Self-Test: Binding a TUDOR Domain with an Antibody Fv

The target is the hypervirulence associated protein TUDOR domain-containing protein from Saccharomonospora.

Target sequence: MAEFKKGDRVRWDAGNQSSVGTVERKITSDTEAGGRSVRASEEHPQYLVRSEKSGKTAVHHPDKLHKAD

Starting antibody Fv, heavy then light, each chain numbered sequentially from its first residue: VH: EVKLDETGGGLVQPGRPMKLSCVASGFTFSKFVMNWVRQSPEKGLEWVAQIAKAEYGSETYYSDSVKGRFTISRDDSKSSVYLQMNNLRAEDMGIYYCTSRNVYFDYWGQGTLVTVSA VL: DVVMTQTPLSLPVSLGDQASISCRSSQSLEDSYGTNWLHWYLQKPGQSPKLLIYKASNRASGVPDRFSGSGSGTDFTLKISRVEAEDLGVYFCSQVLQVPYTFGGGTKLEIK

Computed backbone of the complex, before any changes:
């Protein structure tokens, strides 16, 4: 399982486009964040990320995130 | 024992502002995302705005129909959420509910009526 | 935006009948963990909507077991096994997966 930490620069695909941003938080329990309902656990975390371009947050499964430099 | 109490509705002329308030009790307010949802006979139930928990930076979201005109805010020390509505239009008319949500609970107030009349 | 379509718009029943209400979404409401973020609400006359079923199939606190929700993805059903007078009102489905949250147009359950 890919693991990220606050401050990591990451890339992800959003529809037909690629976005770049920063990890703000690891989510390890069910919550609402990024304008959506989020299922998460210690074993299956998700990540709150902030887009560099839009400044908006999103929540993604670690499999959808890739480190960017 | 959960209570959400909306106030501030009433009659307003088009183009004028109005501010709604909602005071919550019976649950830990800071652990809930807050929304405003409105209801009209013509459009039914419409989500209006959301404000995230403080631990997620109180990020705000708006429906396209109100973006730029409405501002949602919260004050966790007063267990309150607000909706500042500017440049009101006839299409904004309806009963406005504040709702309080976490993953398992979805609480609604009794609503406050907003009437927009020329 | 996710469009929510409810059928029927009006559902006349006799007390004791089974009732069934359909809700369809224009996009899947299922997240990557298999959770369907679809809620059902009942609005009785003069009242605000109240949560009836959360996450497609879970009864909210205090909801009688004659109410059941089912479905996944884009197709969801609410069933009432034996309609009672207190069940009358307007039923709404809503997707709560992501903003903007959207609601079905409602189904009015009424005595024929």
């Amino acid at each position: 399982m890919a693991e990220f930490k606050k401050g990591d620069r990451v890339r992800w695909d959003a529809g037909n486009q690629s976005s770049v941003g920063t990890v703000e938080r690891k989510i390890t329990s069910d919550t609402e964040a990024g304008g959506r309902s989020v299922r998460a656990s210690e074993e299956h975390p998700q990540y709150l990320v902030r887009s560099e371009k839009s400044g908006k947050t999103a929540v993604h499964h670690p499999d959808k995130l890739h480190k960017a430099d | 024992e959960v209570k959400l109490d909306e106030t501030g509705g009433g009659l307003v002329q088009p183009g004028r502002p109005m501010k709604l308030s909602c005071v919550a009790s019976g649950f830990t307010f800071s652990k809930f995302v807050m929304n405003w949802v409105r209801q009209s006979p013509e459009k039914g139930l419409e989500w209006v705005a959301q404000i995230a928990k403080a631990e997620y930076g109180s990020e705000t979201y708006y429906s396209d129909s109100v973006k730029g005109r409405f501002t949602i805010s919260r004050d966790d020390s007063k267990s309150s959420v607000y909706l500042q509505m500017n440049n009101l239009r006839a299409e904004d008319m309806g009963i406005y509910y504040c709702t309080s949500r976490n993953v398992y609970f979805d609480y609604w107030g009794q609503g406050t009526l907003v009437t927009v009349s020329a | 935006d996710v469009v929510m379509t409810q059928t029927p718009l009006s559902l006349p029943v006799s007390l004791g009948d089974q009732a069934s209400i359909s809700c369809r979404s224009s996009q899947s409401l299922e997240d990557s963990y298999g959770t369907n973020w679809l809620h059902w609400y009942l609005q009785k006359p003069g009242q605000s909507p109240k949560l009836l079923i959360y996450k497609a199939s879970n009864r909210a606190s205090g909801v009688p077991d004659r109410f059941s929700g089912s479905g996944s993805g884009t197709d969801f059903t609410l069933k009432i096994s034996r309609v009672e007078a207190e069940d009358l009102g307007v039923y709404f489905c809503s997707q709560v997966l992501q903003v903007p949250y959207t609601f079905g147009g409602g189904t009015k359950l009424e005595i024929k």

Every structure and every binding effect described here is computed from structure-based models; none has been measured.

1. The starting design is the first running best. Its heavy Lys53, in CDR-H2, hydrogen-bonds to target Thr31. If it acquires the mutation lysine 53 to arginine in the heavy chain, which direction does binding move?

Prediction: Probably nowhere; modelled binding stays flat, and the running best is unchanged. Arg53 only grazes Thr31, so the hydrogen bond is gone. The positive charge remains, which may be why the swap costs so little.

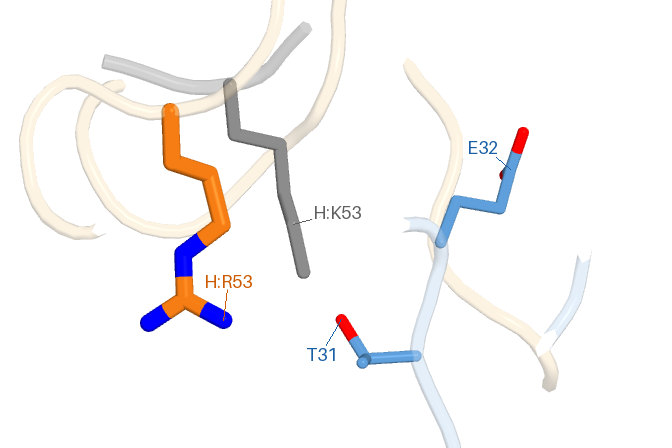
Heavy lysine 53 to arginine near target Thr31 and Glu32, with the old side chain in gray, the new one in orange and the target's residues in blue. Dashes in these pictures mark polar contacts in a single prediction; the text follows the consensus of the predictions, so the two can differ.

2. Light Trp37, a framework residue, lies against target Ser37 and Arg39. Relative to the running best, is the candidate with light tryptophan 37 to glutamine a tighter or a looser binder?

Prediction: Looser, by a large margin, so the running best stays. The model finds no reliable placement for this candidate. A likely reason is that glutamine lacks the broad aromatic surface that tryptophan lays on the target.

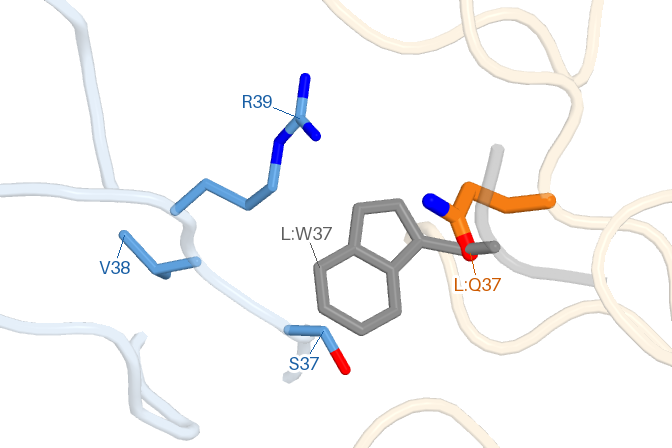
Light tryptophan 37 to glutamine, with target Ser37, Val38 and Arg39.

3. Heavy Tyr104, in CDR-H3, makes no steady contact with the target. Does changing heavy tyrosine 104 to threonine make the binder stick better?

Prediction: No, binding is expected to stay roughly where it was, and the running best is kept. Thr104 makes no steady contact either, while heavy Tyr56 gains packing on target Ile27. A side chain that does little at the interface can probably be exchanged at little cost.

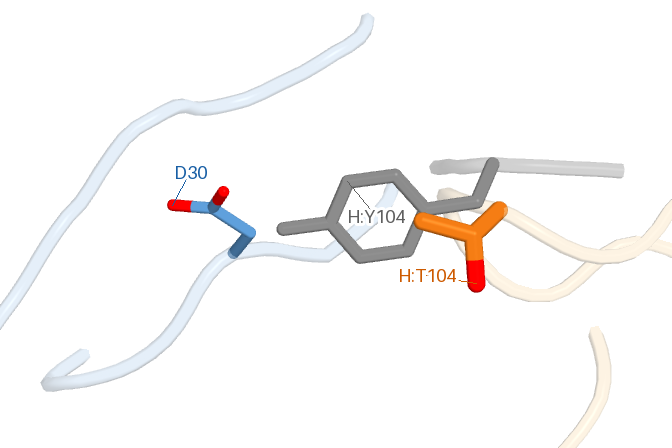
Heavy tyrosine 104 to threonine, with target Asp30.

4. This candidate carries two mutations. Heavy tyrosine 56 to leucine alters a CDR-H2 residue that packs on target Arg25, Ala33 and Leu48. Light tyrosine 33 to aspartate alters a CDR-L1 residue that packs on Arg39, His44 and His61, its side chain also hydrogen-bonding to the backbone of His44. How does the pair alter recognition of the target?

Prediction: Recognition is essentially unchanged, and the running best stays in place. Leu56 packs on Arg25 and Thr31; Asp33 packs on His61 and hydrogen-bonds to it. The new contacts may make up for the lost ones, but the pair cannot show what either mutation does alone.

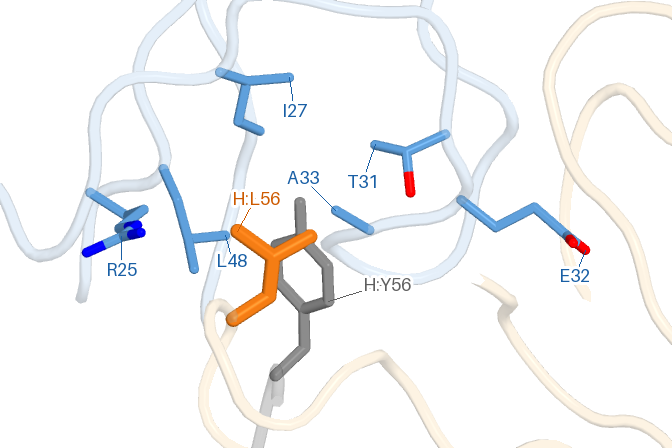
Heavy tyrosine 56 to leucine, with target Arg25, Ile27, Thr31, Glu32, Ala33 and Leu48.

5. Two mutations again: heavy valine 33 to threonine, in CDR-H1, where valine just brushes target Glu32, and light threonine 35 to isoleucine, in CDR-L1, where threonine hydrogen-bonds to Arg39. How should this candidate be ranked against the running best?

Prediction: Below it, so the running best carries on. The model gives no dependable arrangement for the pair. Isoleucine's side chain cannot form the hydrogen bond to Arg39, which may contribute, though the two effects are not separated here.

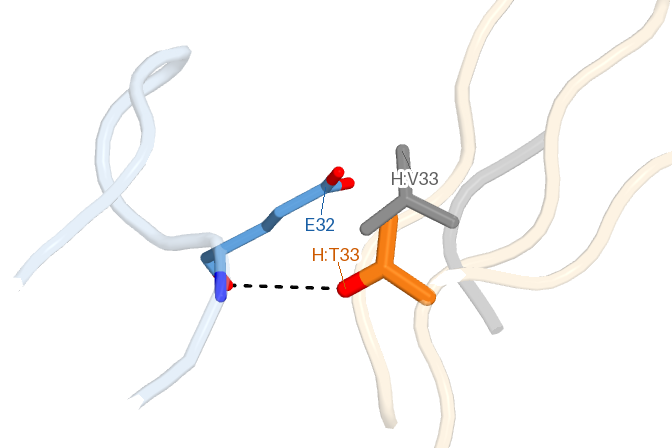
Heavy valine 33 to threonine, with target Glu32.

6. Four mutations arrive together. Heavy glutamate 55 to methionine removes a salt bridge with target Arg25, and heavy arginine 101 to serine removes one with Glu32. Light aspartate 31 to serine alters a residue that skims Arg39, and light tyrosine 33 to phenylalanine one that packs on Arg39, His44 and His61. If the running best acquires all four, which way does binding move?

Prediction: Downward, most likely, and far; the running best stands. No trustworthy complex emerges. Losing two opposite-charge pairings is a plausible cause, but the group does not reveal each mutation's share.

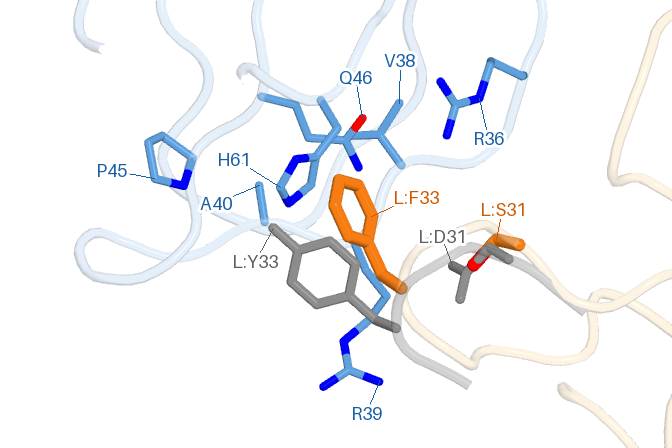
Light tyrosine 33 to phenylalanine and light aspartate 31 to serine, the variant laid onto the earlier design's pose, with target Arg36, Val38, Arg39, Ala40, Pro45, Gln46 and His61.

7. Here heavy glutamine 50 to tyrosine replaces a residue that lightly meets target Glu32 and Gly35, and heavy tyrosine 104 to asparagine one with no steady contact. Light tyrosine 33 to isoleucine and light threonine 35 to alanine replace the residues that meet Arg39, His44 and His61. Is the candidate a tighter or a looser binder than the running best?

Prediction: Looser, so the running best is retained. The interface cannot be modelled with confidence. Isoleucine and alanine cannot supply the side-chain hydrogen bonds of Tyr33 and Thr35, a possible reason, although four changes are mixed together.

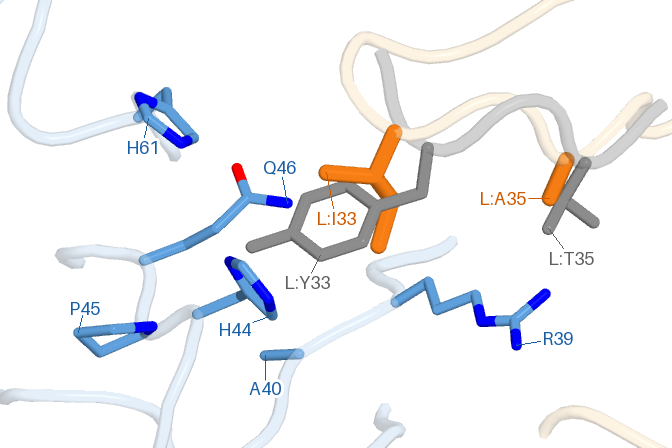
Light tyrosine 33 to isoleucine and light threonine 35 to alanine, with target Arg39, Ala40, His44, Pro45, Gln46 and His61.

8. Light Tyr33 now changes alone, from tyrosine 33 to arginine. The tyrosine packs on target Arg39, His44 and His61 and hydrogen-bonds to the backbone of His44. Does the mutation make the binder stick better?

Prediction: No, it is expected to make binding worse, and the running best does not change. The model offers no firm placement. Arginine brings a positive charge close to the target's own Arg39, and repulsion between them is a reasonable inference.

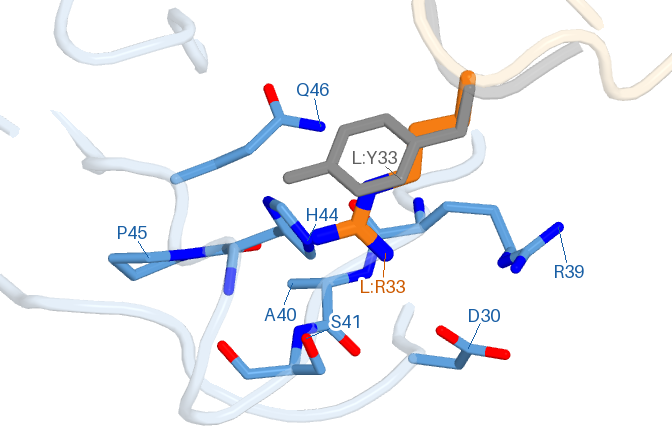
Light tyrosine 33 to arginine, the variant laid onto the earlier design's pose, with target Asp30, Arg39, Ala40, Ser41, His44, Pro45 and Gln46.

9. Light Lys55, in CDR-L2, has no steady contact with the target. How does light lysine 55 to arginine alter recognition?

Prediction: Recognition improves, and this candidate becomes the running best. Light Thr35 gains packing on target Arg39. Yet Arg55 itself sits near Arg39, a residue of like charge, so the contacts do not really explain the gain.

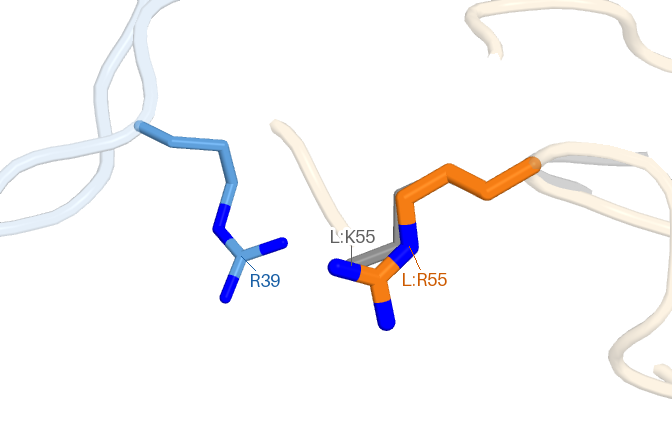
Light lysine 55 to arginine, with target Arg39.

10. Light Ser32, in CDR-L1, comes only lightly against target His61. How should the candidate with light serine 32 to asparagine rank against the running best, which now carries light Arg55?

Prediction: Far below it, so the Arg55 design remains the running best. The model no longer settles on a credible complex. Asparagine is bulkier than serine, and this spot may have little room for the extra size.

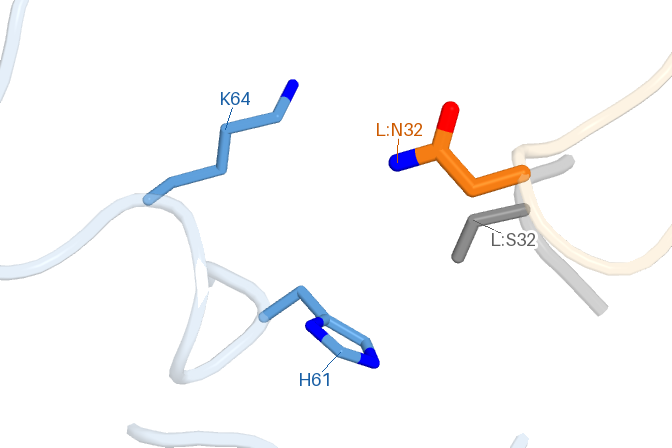
Light serine 32 to asparagine, the variant laid onto the earlier design's pose, with target His61 and Lys64.

11. Two heavy-chain mutations: glutamine 50 to histidine, where glutamine lightly touches target Glu32 and Gly35, and phenylalanine 105 to valine, where phenylalanine has no steady contact. If the running best acquires both, which direction does binding move?

Prediction: Probably nowhere; it stays flat, and the running best is not replaced. Neither new residue makes a steady contact. Elsewhere, heavy Glu59 loses a salt bridge with target Arg50, heavy Tyr61 a hydrogen bond to Thr57, and heavy Arg101 its packing on Glu32. The contacts alone do not account for the level result.

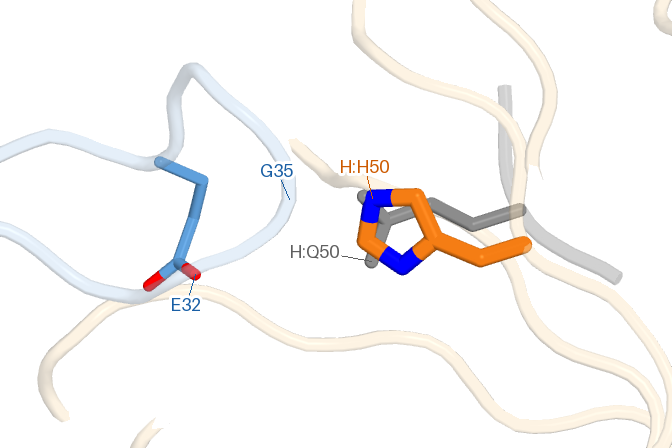
Heavy glutamine 50 to histidine, with target Glu32 and Gly35.

12. Four mutations: heavy glutamine 50 to histidine, from a residue lightly touching target Glu32 and Gly35; heavy lysine 53 to arginine, from one hydrogen-bonded to Thr31; heavy glycine 57 to leucine, from one with no steady contact; and light tryptophan 37 to tyrosine, from one packed on Ser37 and Arg39. Is the candidate a tighter or a looser binder than the running best?

Prediction: Tighter, by a large margin; all four are carried forward in a new running best. His50 packs on Glu32, Leu57 on Glu24 and Leu48, and Tyr37 on Ser37, while Arg53 merely skims Thr31. Heavy Tyr56 gains Thr31 but loses Leu48, and heavy Glu55 loses its salt bridge with Arg25. Leu57's new greasy contact with Leu48 may help, but no single mutation can be credited.

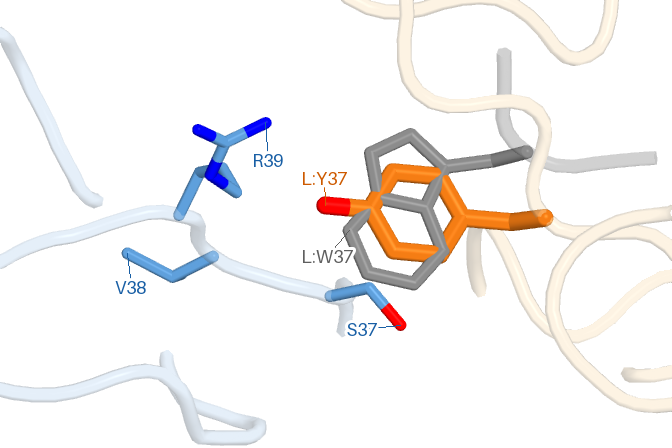
Light tryptophan 37 to tyrosine, with target Ser37, Val38 and Arg39.

13. Two more heavy-chain mutations: alanine 52 to serine, where alanine has no steady contact, and valine 103 to alanine, where valine packs on target Asp30. Do they make the binder stick better?

Prediction: Yes, binding is expected to improve, and the candidate becomes the running best. Ser52 just reaches Glu32, and the smaller Ala103 still packs on Asp30. Heavy Leu57 adds packing on Arg25; heavy Glu59 adds packing on Leu48 and a side-chain hydrogen bond to the backbone of Gly34. Heavy Tyr56 loses Ala33. These gains nearby may explain the result, but the two mutations' shares are unknown.

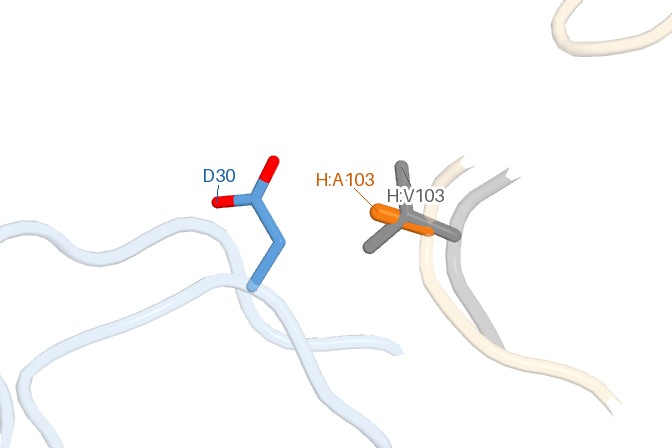
Heavy valine 103 to alanine, with target Asp30.

14. Light Leu97, in CDR-L3, is joined to target Ser37 by a backbone-to-backbone hydrogen bond. How does light leucine 97 to tyrosine alter recognition?

Prediction: Recognition is about the same, and the running best holds. Tyr97 keeps the same hydrogen bond. Because that bond does not involve the side chain, the position probably tolerates the change.

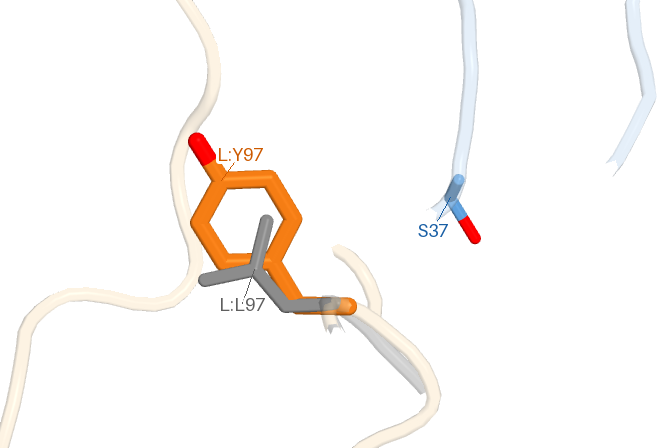
Light leucine 97 to tyrosine, with target Ser37.

15. Heavy valine 33 to threonine returns, this time alone. In the current running best, Val33 packs on target Glu32. How should the candidate be ranked?

Prediction: Below the running best, which therefore stays. Thr33 still packs on Glu32, though heavy Glu59 loses its packing on Leu48. Threonine is more polar than valine, which may suit this spot less well, but the contacts explain the drop only in part.

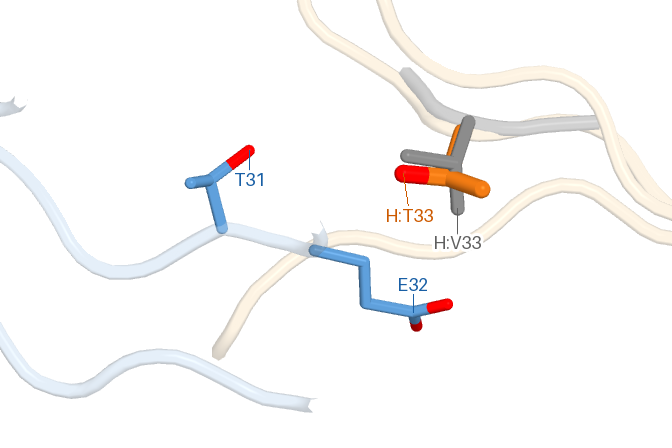
Heavy valine 33 to threonine, with target Thr31 and Glu32.

16. Heavy Arg53 now lightly touches target Ser29 and Thr31. If the running best acquires heavy arginine 53 to tyrosine, which direction does binding move?

Prediction: Downward, most likely, and by a large step; the running best keeps Arg53. This happens even though Tyr53 hydrogen-bonds to Thr31, heavy Glu55 gains packing on Arg25 and heavy Tyr56 on Ala33. Heavy Leu57 loses Arg25, and heavy Glu59 loses Leu48. Tyrosine also lacks the positive charge shared by lysine and arginine, a plausible handicap near acidic Glu32.

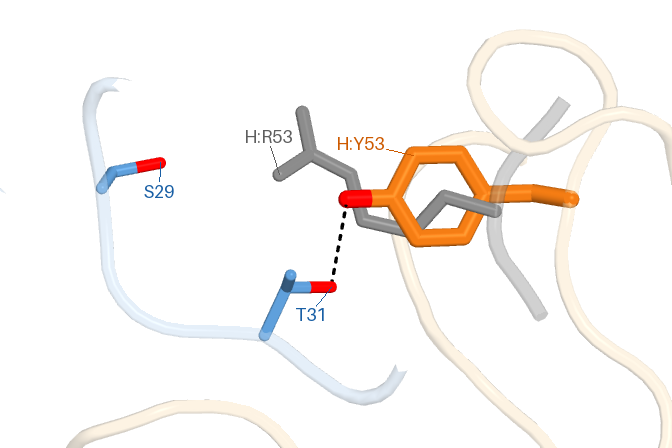
Heavy arginine 53 to tyrosine, with target Ser29 and Thr31.

17. Four mutations: heavy glutamate 55 to leucine, at a residue whose backbone hydrogen-bonds to target Arg25; heavy tyrosine 56 to lysine, at one packed on Arg25, Ile27 and Thr31; heavy glutamate 59 to aspartate, at one bonded to Thr57 and the backbone of Gly34 and packed on Leu48; and light tyrosine 101 to serine, at one hydrogen-bonded to Glu32. Is this a tighter or a looser binder than the running best?

Prediction: Looser, by a wide margin, so the running best is untouched. The model cannot place the candidate convincingly. Lysine 56 would put a positive charge near Arg25, one possible problem among four that are not separated.

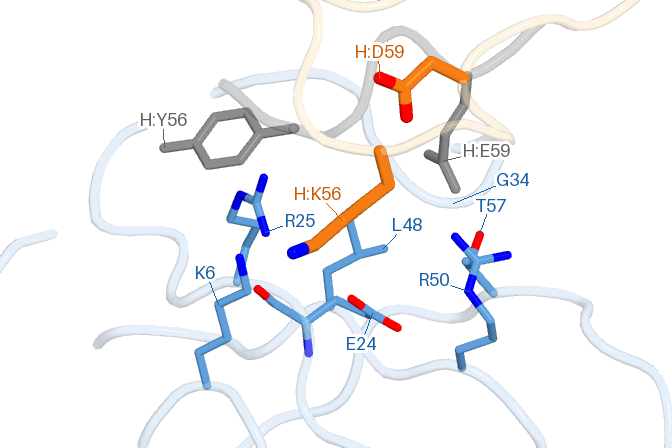
Heavy tyrosine 56 to lysine and heavy glutamate 59 to aspartate, the variant laid onto the earlier design's pose, with target Lys6, Glu24, Arg25, Gly34, Leu48, Arg50 and Thr57.

18. Four light-chain mutations: threonine 35 to aspartate, from a hydrogen bond to target Arg39; tyrosine 37 to phenylalanine, from packing on Ser37; arginine 55 to proline, from a salt bridge with Asp30; and tyrosine 101 to phenylalanine, from a hydrogen bond to Glu32. Do they make the binder stick better?

Prediction: No, binding is expected to become far worse, and the running best remains. The binder moves to a different part of the target: Asp35 hydrogen-bonds to Ser51 and the backbone of Ser54, Phe37 packs on Ala14 and Gln17, Pro55 on Lys53, and Phe101 on Gly15 and Asn16. Heavy Leu57 and Glu59 lose contacts at the original site. Proline cannot replace Arg55's charge pairing with Asp30, which may contribute, but the blame cannot be divided.

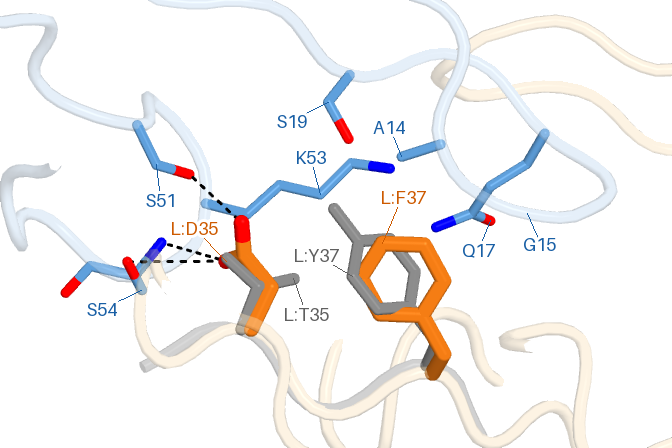
Light tyrosine 37 to phenylalanine and light threonine 35 to aspartate, the old binder laid onto the new pose, with target Ala14, Gly15, Gln17, Ser19, Ser51, Lys53 and Ser54.

The best design overall is the candidate from question 13, predicted to bind far better than the starting design. It carries heavy His50, Ser52, Arg53, Leu57 and Ala103, and light Tyr37 and Arg55.

Final design, heavy then light: VH: EVKLDETGGGLVQPGRPMKLSCVASGFTFSKFVMNWVRQSPEKGLEWVAHISRAEYLSETYYSDSVKGRFTISRDDSKSSVYLQMNNLRAEDMGIYYCTSRNAYFDYWGQGTLVTVSA VL: DVVMTQTPLSLPVSLGDQASISCRSSQSLEDSYGTNYLHWYLQKPGQSPKLLIYRASNRASGVPDRFSGSGSGTDFTLKISRVEAEDLGVYFCSQVLQVPYTFGGGTKLEIK

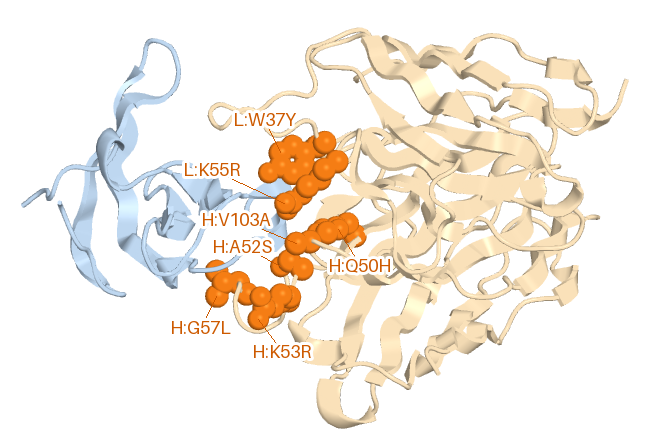
The whole final complex, with the target in pale blue, the binder in pale orange and the side chains that differ from the start as orange spheres.

What does this target want from a binder? The predictions favor side chains that answer its charges. On the heavy chain, position 53 favors a positive residue: lysine and arginine rank level, while tyrosine alone is far worse. Arg101 pairs with target Glu32, and Glu59 bonds to Thr57 and the backbone of Gly34; both look worth keeping, though each was replaced only within a losing group. Position 33 favors valine over threonine. Leucine at 57 reaches Glu24, Arg25 and Leu48, but it arrived with three other mutations, so its own value is unproven.

On the light chain, position 37 favors an aromatic residue: glutamine alone is far worse, and tyrosine belongs to a winning group, though phenylalanine appears only in a losing one. Position 55 favors arginine over lysine, and arginine pairs with Asp30 in the final model. Position 32 favors small serine over asparagine. Position 33 is best kept as tyrosine and free of positive charge near Arg39; aspartate was tolerated, but only alongside another mutation. Thr35 and Tyr101 hydrogen-bond to Arg39 and Glu32, and every group that replaced either one lost, which argues for caution rather than proof. The backbones of Val96, Leu97 and Val99 bond to Ser37 and Gly35, so the loop's path probably matters more there than the side chain, as the tolerated tyrosine at 97 suggests.

What the predictions advise against is placing like charge beside the target's arginines, trading away the aromatic at light 37, and changing several contact residues at once.